Scientist: This site on a DUF6966 domain-containing protein from Gammaproteobacteria is mostly loops, mixing exposed aromatic rings with acidic side chains and backbone groups. How can a helical minibinder of 81 residues satisfy both kinds of chemistry?

The target is: MTNPQNQLNELIAHLAALTDILALDPDSHWGTHFRNCLATARALAGSSHVGDELTGLACSVMSVYGGMGSFNDYAPWQNGRFIAGMESLDEASNRVYMAAQAIRLRDATDVD

The starting binder is: NAEVDVIRRFFRKRFERMPFYAEQAGGDEDERRALRDFIRRFRREMYEVAANLPDDDRDDMEREADRELDRILDRIEAAAA

A model of the two together, with the target as the first chain:
């Protein structure tokens, strides 16, 4: 059983990795979203009430994974050229999604 | 070629999501219009990327783009009829 602090630490690690990759495309709006999520996650890690806000953070992270035009459709190329250094983008993105989803699934099993 | 393999993987994931987008649009005319516009932009993007690849890879990628995206556009038109 993974406690909220461990889940948050995993999410922070994956958010940091993804934001580092997205920084290679400074014109991308997605980098701003994930940087904001990362900042929120780090602030929460320093607090005494991680469990109360962890699901809200996970939902915010996951809010950009969706249908047409979402982060799932982000293309790592500029002027027809793949952006060097983004080879692991899909893997990094998936790790963020999975970490956020694990947080949400834990709360889903706490049905009232 | 490692770069070509990465690019093909990104395109393949896009093709796999297109039927889901078409299902989400359903009978909504605004959503179908948005999806058609998205597909046209995506095809242009694929051609731009393909133009920077070796000749055989470019030709293969252009054929794949035309085949897959035309198939999805045909499904959208058939469903709207």
């Amino acid at each position: 059983m993974t406690n909220p602090q461990n889940q948050l630490n995993e999410l922070i690690a994956h958010l940091a990795a993804l934001t580092d990759i997205l920084a290679l495309d400074p014109d991308s709006h997605w980098g701003t979203h994930f940087r904001n999520c990362l900042a929120t996650a780090r602030a929460l890690a320093g607090s005494s009430h991680v469990g109360d806000e962890l699901t809200g953070l996970a939902c915010s992270v996951m809010s950009v994974y969706g249908g047409m035009g979402s982060f799932n459709d982000y293309a790592p190329w500029q002027n027809g050229r793949f952006i060097a250094g983004m080879e692991s983008l899909d893997e990094a993105s998936n790790r963020v999604y999975m970490a956020a989803q694990a947080i949400r699934l834990r709360d889903a099993t706490d049905v009232d | 070629n490692a770069e070509v393999d990465v690019i093909r993987r990104f395109f393949r994931k896009r093709f796999e999501r297109m039927p889901f987008y078409a299902e989400q649009a359903g009978g909504d005319e605004d959503e179908r219009r948005a999806l058609r516009d998205f597909i046209r932009r995506f095809r242009r993007e694929m051609y731009e990327v393909a133009a920077n690849l070796p000749d055989d890879d470019r030709d293969d990628m252009e054929r794949e783009a035309d085949r897959e995206l035309d198939r999805i556009l045909d499904r959208i038109e058939a469903a709207a009829a």

Colleague: It starts by laying its first two helices against the site. None of these binders has been made or tested, so every structure and outcome is computed. Each variant is compared with the template, the best design so far.

Scientist: The binder's Glu31, in helix 2, only grazes the target's Met68. Is Glu31 to Gly predicted to engage the target more strongly?

Colleague: No, about as strongly, so the template stays. Gly makes no lasting contact, and Glu probably contributes little.

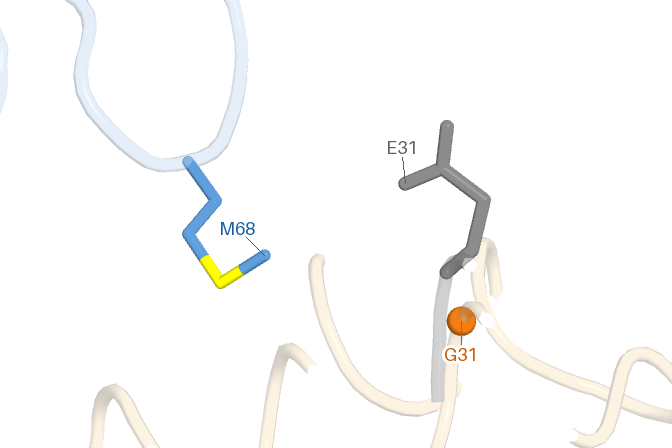
Glu31 to Gly near Met68, with the old side chain gray, the new residue orange and the target blue, as in all close-ups. Only one of the repeated predictions is pictured each time, with dashes for its possible hydrogen bonds; a bond that most other predictions lack is treated as absent in the text.

Scientist: Our Phe11, in helix 1, rests against the target's Trp77. Is Phe11 to Asp bad news for binding?

Colleague: Yes, very bad news in the prediction, so Phe stays. No reliable bound structure emerges, probably because a short, charged side chain cannot provide a nonpolar surface for the indole ring.

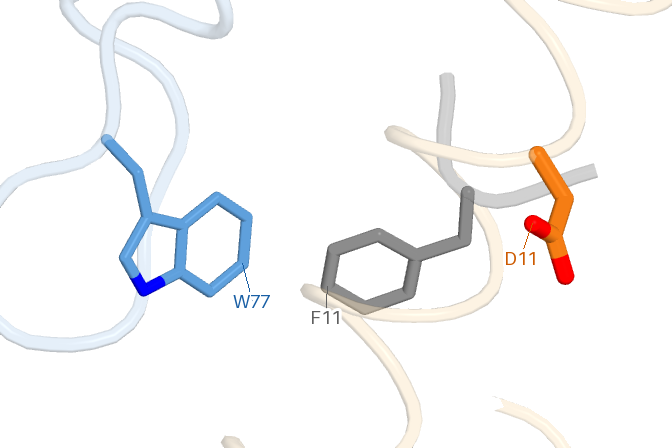
Phe11 to Asp beside the target's Trp77.

Scientist: Our Phe15, also in helix 1, has no lasting target contact. Is Phe15 to Trp enhancing, neutral or detrimental for affinity?

Colleague: Enhancing, as modelled, and this becomes the template. Trp makes no lasting contact either, but our Arg14 leaves the target's Asp73 and Ala75 and forms a salt bridge with its Asp90. The larger ring may act indirectly, by repositioning its neighbour.

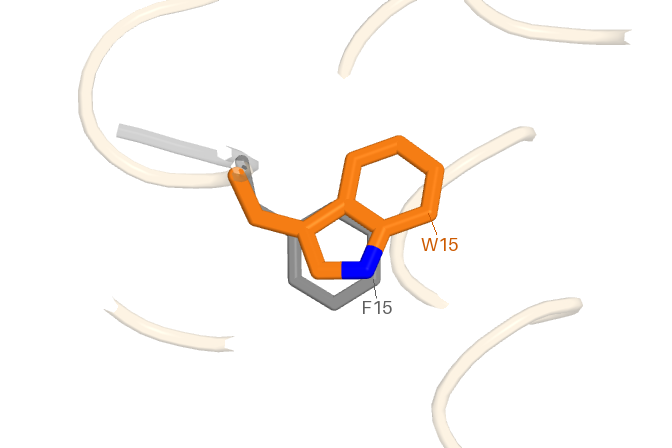
Phe15 to Trp, with no target residue close enough to draw.

Scientist: Our Arg14 now binds the target's Asp90 and Tyr74 backbone, while our Phe11 meets its Trp77. Before I order Phe11 to Tyr with Arg14 to His, does the pair hurt?

Colleague: Yes, predicted binding suffers badly, with no dependable bound structure, so neither is kept. Tyr adds a polar hydroxyl, and His is shorter than Arg and mostly uncharged. Either could be responsible.

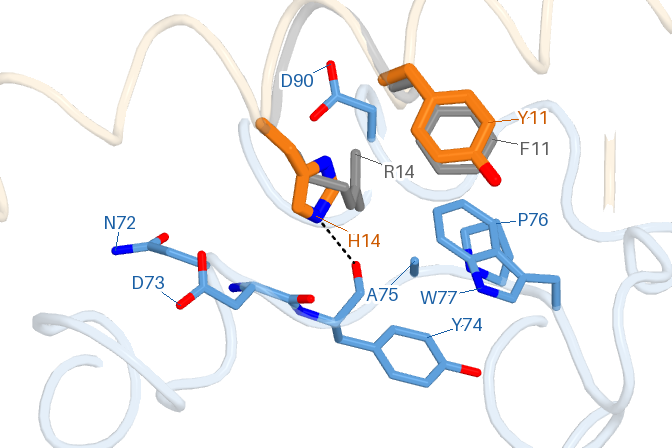
Phe11 to Tyr and Arg14 to His near the target's Tyr74, Trp77 and Asp90.

Scientist: Will Arg14 to Glu alone, replacing those same Tyr74 and Asp90 contacts, engage the target more strongly?

Colleague: No, far less strongly by prediction, and Arg stays. The binder finds no convincing placement. Glu probably faces repulsion from the target's Asp73 and Asp90, and it cannot donate a hydrogen bond to a backbone carbonyl.

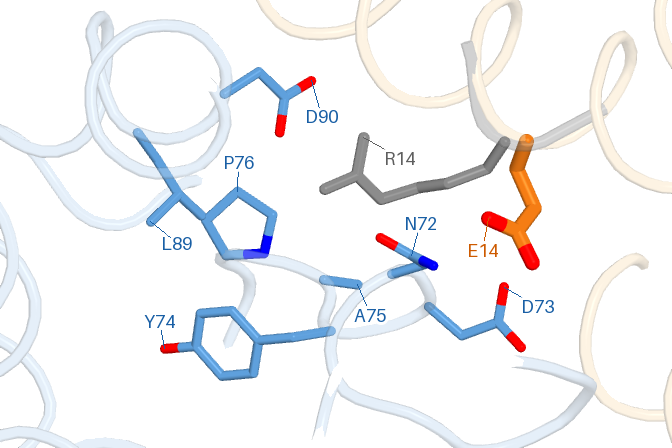
Arg14 to Glu, overlaid on the template's pose, near the target's Asp73, Tyr74 and Asp90.

Scientist: Our Phe38, in helix 2, lies against the target's Met68 and Asp73. Is Phe38 to Met, together with Arg14 to His, bad news?

Colleague: Yes, modelled binding weakens, so both are dropped. His14 contacts the target's Asp73 instead of Tyr74 and Asp90, and Met38 retains only Met68. Our Lys13 picks up Asp90 and our Phe42 meets Trp77, apparently without compensating. The two changes' effects cannot be separated.

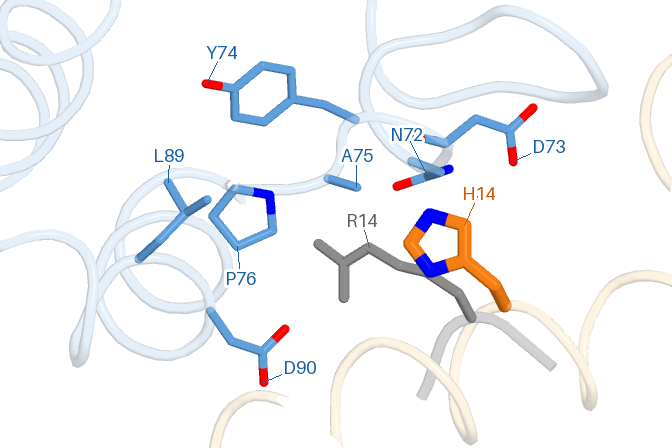
Arg14 to His near the target's Asp73, Tyr74 and Asp90.

Scientist: Our Val49, in helix 2, sits against the target's Trp77 and Gly80. How would you classify Val49 to Ile?

Colleague: Neutral in the prediction, so Val stays. Ile keeps both contacts, though our Glu45 loses its hydrogen bond to Trp77. There seems to be room for an extra carbon, but no net reward.

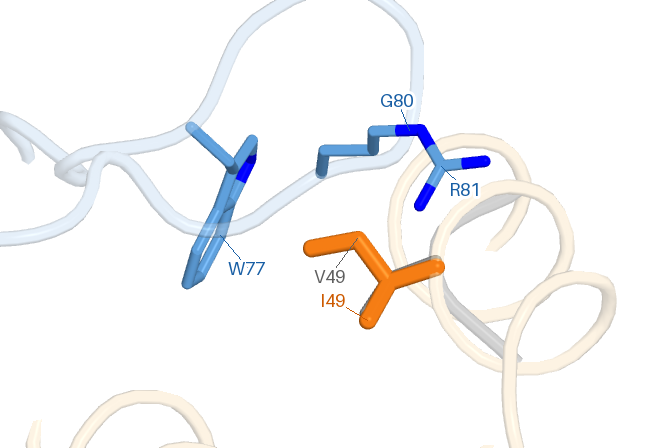
Val49 to Ile beside the target's Trp77, Gly80 and Arg81.

Scientist: Our Tyr21, in helix 1, covers the target's Gly67, Met68 and Asp73, and hydrogen bonds to that Asp. Before I order Tyr21 to Leu, does it hurt?

Colleague: Yes, computed binding suffers, and Tyr stays. Leu keeps Gly67 and Met68 but loses Asp73, although our Arg17 gains a hydrogen bond to the Gly67 backbone. Nonpolar bulk probably does only part of Tyr's job.

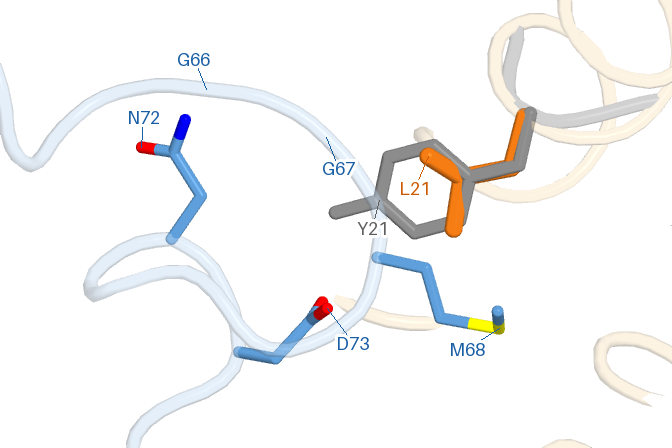
Tyr21 to Leu beside the target's Gly67, Met68 and Asp73.

Scientist: Our Glu45, in helix 2, leans on the target's Trp77 and hydrogen bonds to it. Will Glu45 to Tyr engage the target more strongly?

Colleague: No, much less strongly as modelled, so Glu stays. Tyr hardly reaches Trp77. The carboxylate likely accepts a hydrogen bond from the indole NH, in a geometry the bulky ring cannot reproduce.

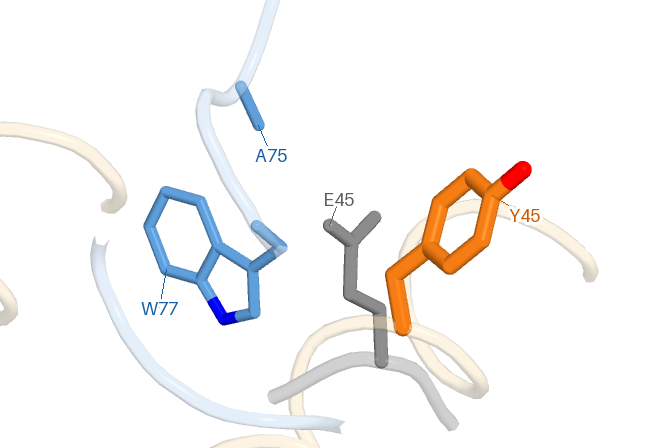
Glu45 to Tyr near the target's Ala75 and Trp77.

Scientist: Our Ile39, in helix 2, has no persistent target contact. Is Ile39 to Thr bad news?

Colleague: No, neither good nor bad for predicted binding, and the template stands. Thr also stays clear of the target, which may explain why its polarity is tolerated.

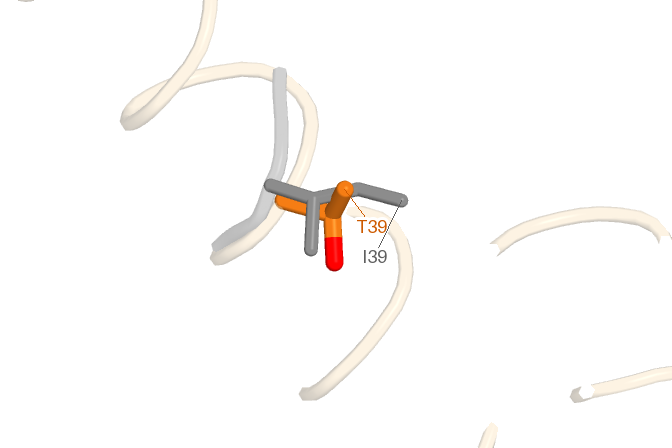
Ile39 to Thr, with no target residue close enough to draw.

Scientist: Our Val6, early in helix 1, touches the target's Phe82 and Glu87. Is Val6 to Thr enhancing, neutral or detrimental?

Colleague: Enhancing, by prediction, and it joins the template. Thr keeps Phe82 but loses Glu87, so the contacts don't explain the gain. A similarly shaped but more polar side chain may suit this spot near an acid.

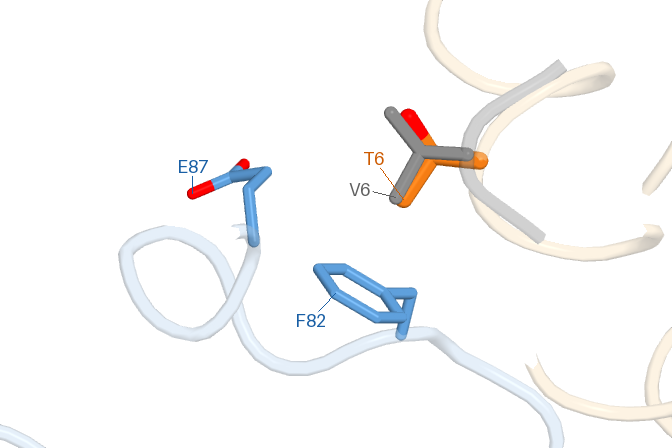
Val6 to Thr beside the target's Phe82 and Glu87.

Scientist: Our Arg14 still links the target's Tyr74 backbone and Asp90. Before I order Arg14 to Lys, does it hurt?

Colleague: Yes, predicted binding suffers greatly, so Arg stays. Lys loses both partners and bonds to the Asp73 backbone instead. Our Arg9 takes up the target's Asp90 and Glu87, while our Phe10 loses Glu87. Charge alone seems insufficient: Arg's longer reach and broad guanidinium group probably let it hold two partners at once.

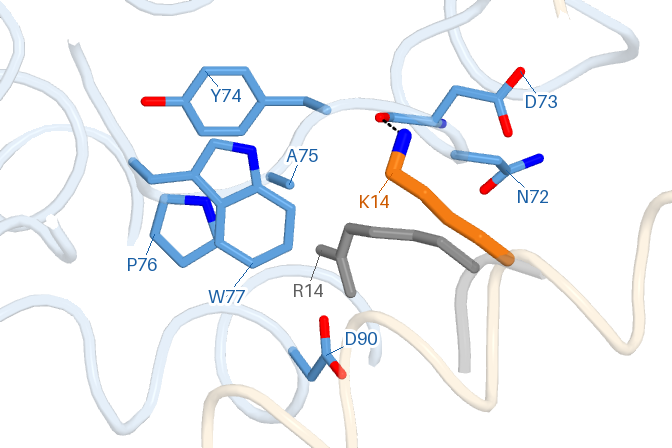
Arg14 to Lys near the target's Asp73, Tyr74 and Asp90.

Scientist: Our Phe11 rests on the target's Trp77, and our Ile39 has no partner. Will Phe11 to Met with Ile39 to Val engage the target more strongly?

Colleague: Yes, more strongly in the model, and both enter the template. Met keeps Trp77, our Phe42 now meets that ring too, and Val39 stays clear of the target. Flexible, nonpolar Met may let the pocket close around the indole, but neither change can be credited alone.

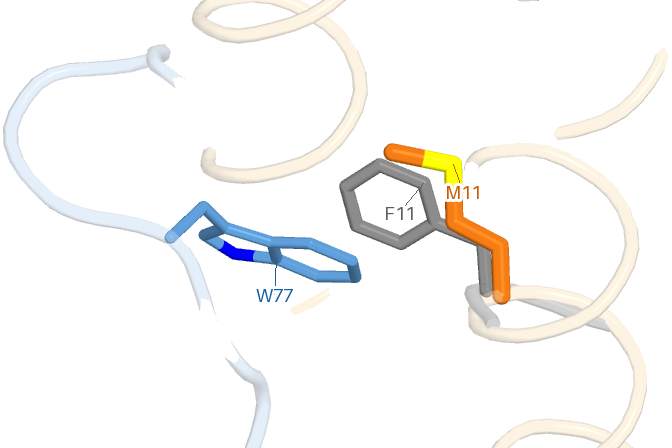
Phe11 to Met beside the target's Trp77.

Scientist: Our Tyr21 still spans the target's Gly67, Met68 and Asp73. Is Tyr21 to Thr bad news?

Colleague: Yes, very bad news for predicted binding, with no trustworthy bound structure, so Tyr stays. Thr has a hydroxyl but is probably too short either to reach Asp73 or to cover the loop as Leu does.

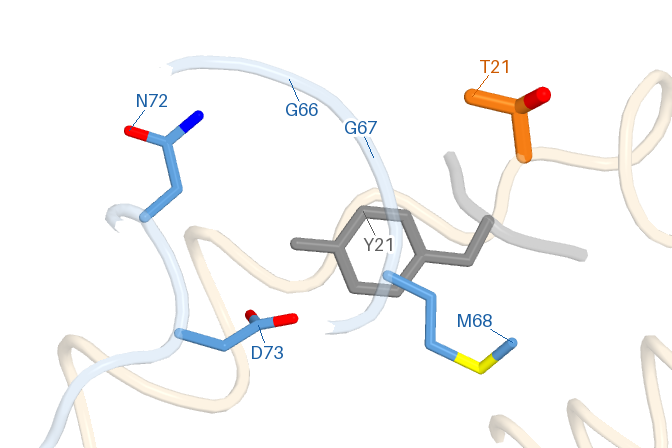
Tyr21 to Thr, overlaid on the template's pose, near the target's Gly67, Met68 and Asp73.

Scientist: Neither our Pro19, in helix 1, nor our terminal Ala81 has a lasting target contact. How would you classify Pro19 to Arg with Ala81 to Gln?

Colleague: Detrimental, as computed, so both are dropped. Neither new residue engages the target, and our Tyr21 even gains a hydrogen bond to its Gly67 backbone. The contacts leave this loss unexplained.

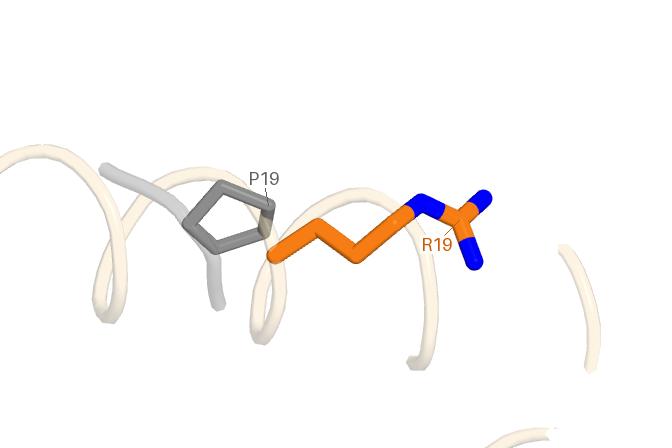
Pro19 to Arg, with no target residue close enough to draw.

Scientist: Our Asp55 and Met61, in helix 3, lie off the interface. Before I order Asp55 to Pro with Met61 to Leu, does the pair hurt?

Colleague: No, it is predicted to be essentially neutral, and the template stands. Both positions remain out of contact, which probably explains it.

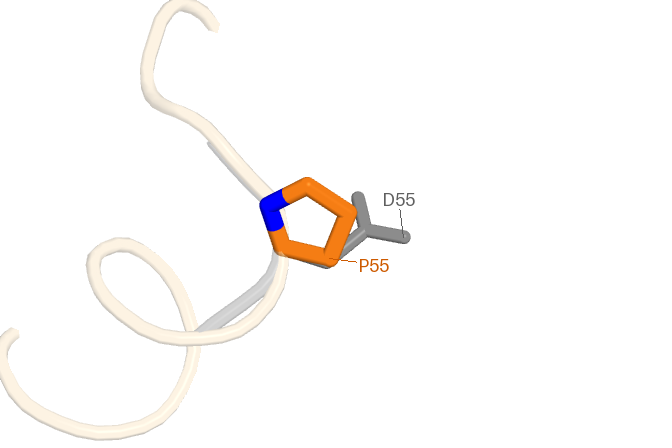
Asp55 to Pro, with no target residue close enough to draw.

Scientist: Our Ala80, at the end of helix 3, has no partner either. Will Ala80 to Gly engage the target more strongly?

Colleague: No, about as strongly by prediction, so Ala stays. Gly gains no contact, and losing a methyl here likely matters little.

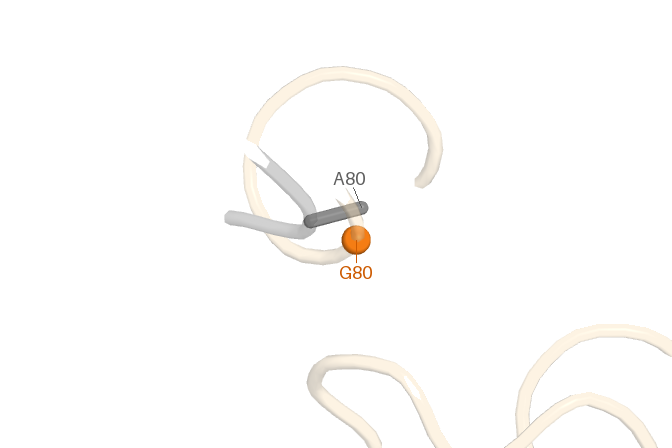
Ala80 to Gly, with no target residue close enough to draw.

Scientist: Which design comes out best?

Colleague: The one carrying Val6 to Thr, Phe11 to Met, Phe15 to Trp and Ile39 to Val. It is predicted to bind far better than the start, with a confidently modelled interface.

Its sequence is: NAEVDTIRRFMRKRWERMPFYAEQAGGDEDERRALRDFVRRFRREMYEVAANLPDDDRDDMEREADRELDRILDRIEAAAA

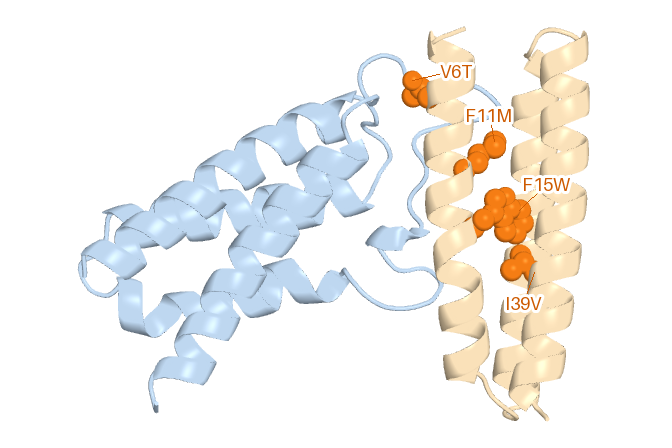
The final complex, with the target pale blue, the binder pale orange and the changed side chains as orange spheres.

Scientist: So what does this target want from a binder?

Colleague: The predictions favor nonpolar cover for its aromatic rings, plus precisely placed polar groups. Our Met11, Phe42 and Val49 surround its Trp77, with Glu45 accepting a hydrogen bond. Our Thr6, Ile7 and Phe10 cover its Phe82, and our Leu35 and Phe38 meet its Met68. Position 14 favors Arg, linking the target's Tyr74 backbone and Asp90, while position 21 favors Tyr, offering both a ring and a hydroxyl. Our Arg17 also pairs with its Asp73, though that position is never varied. Just off the interface, Trp is favored at 15.

The predictions argue against acids at 11 or 14, even Lys in place of Arg14, smaller side chains at 21, and Tyr in place of Glu45.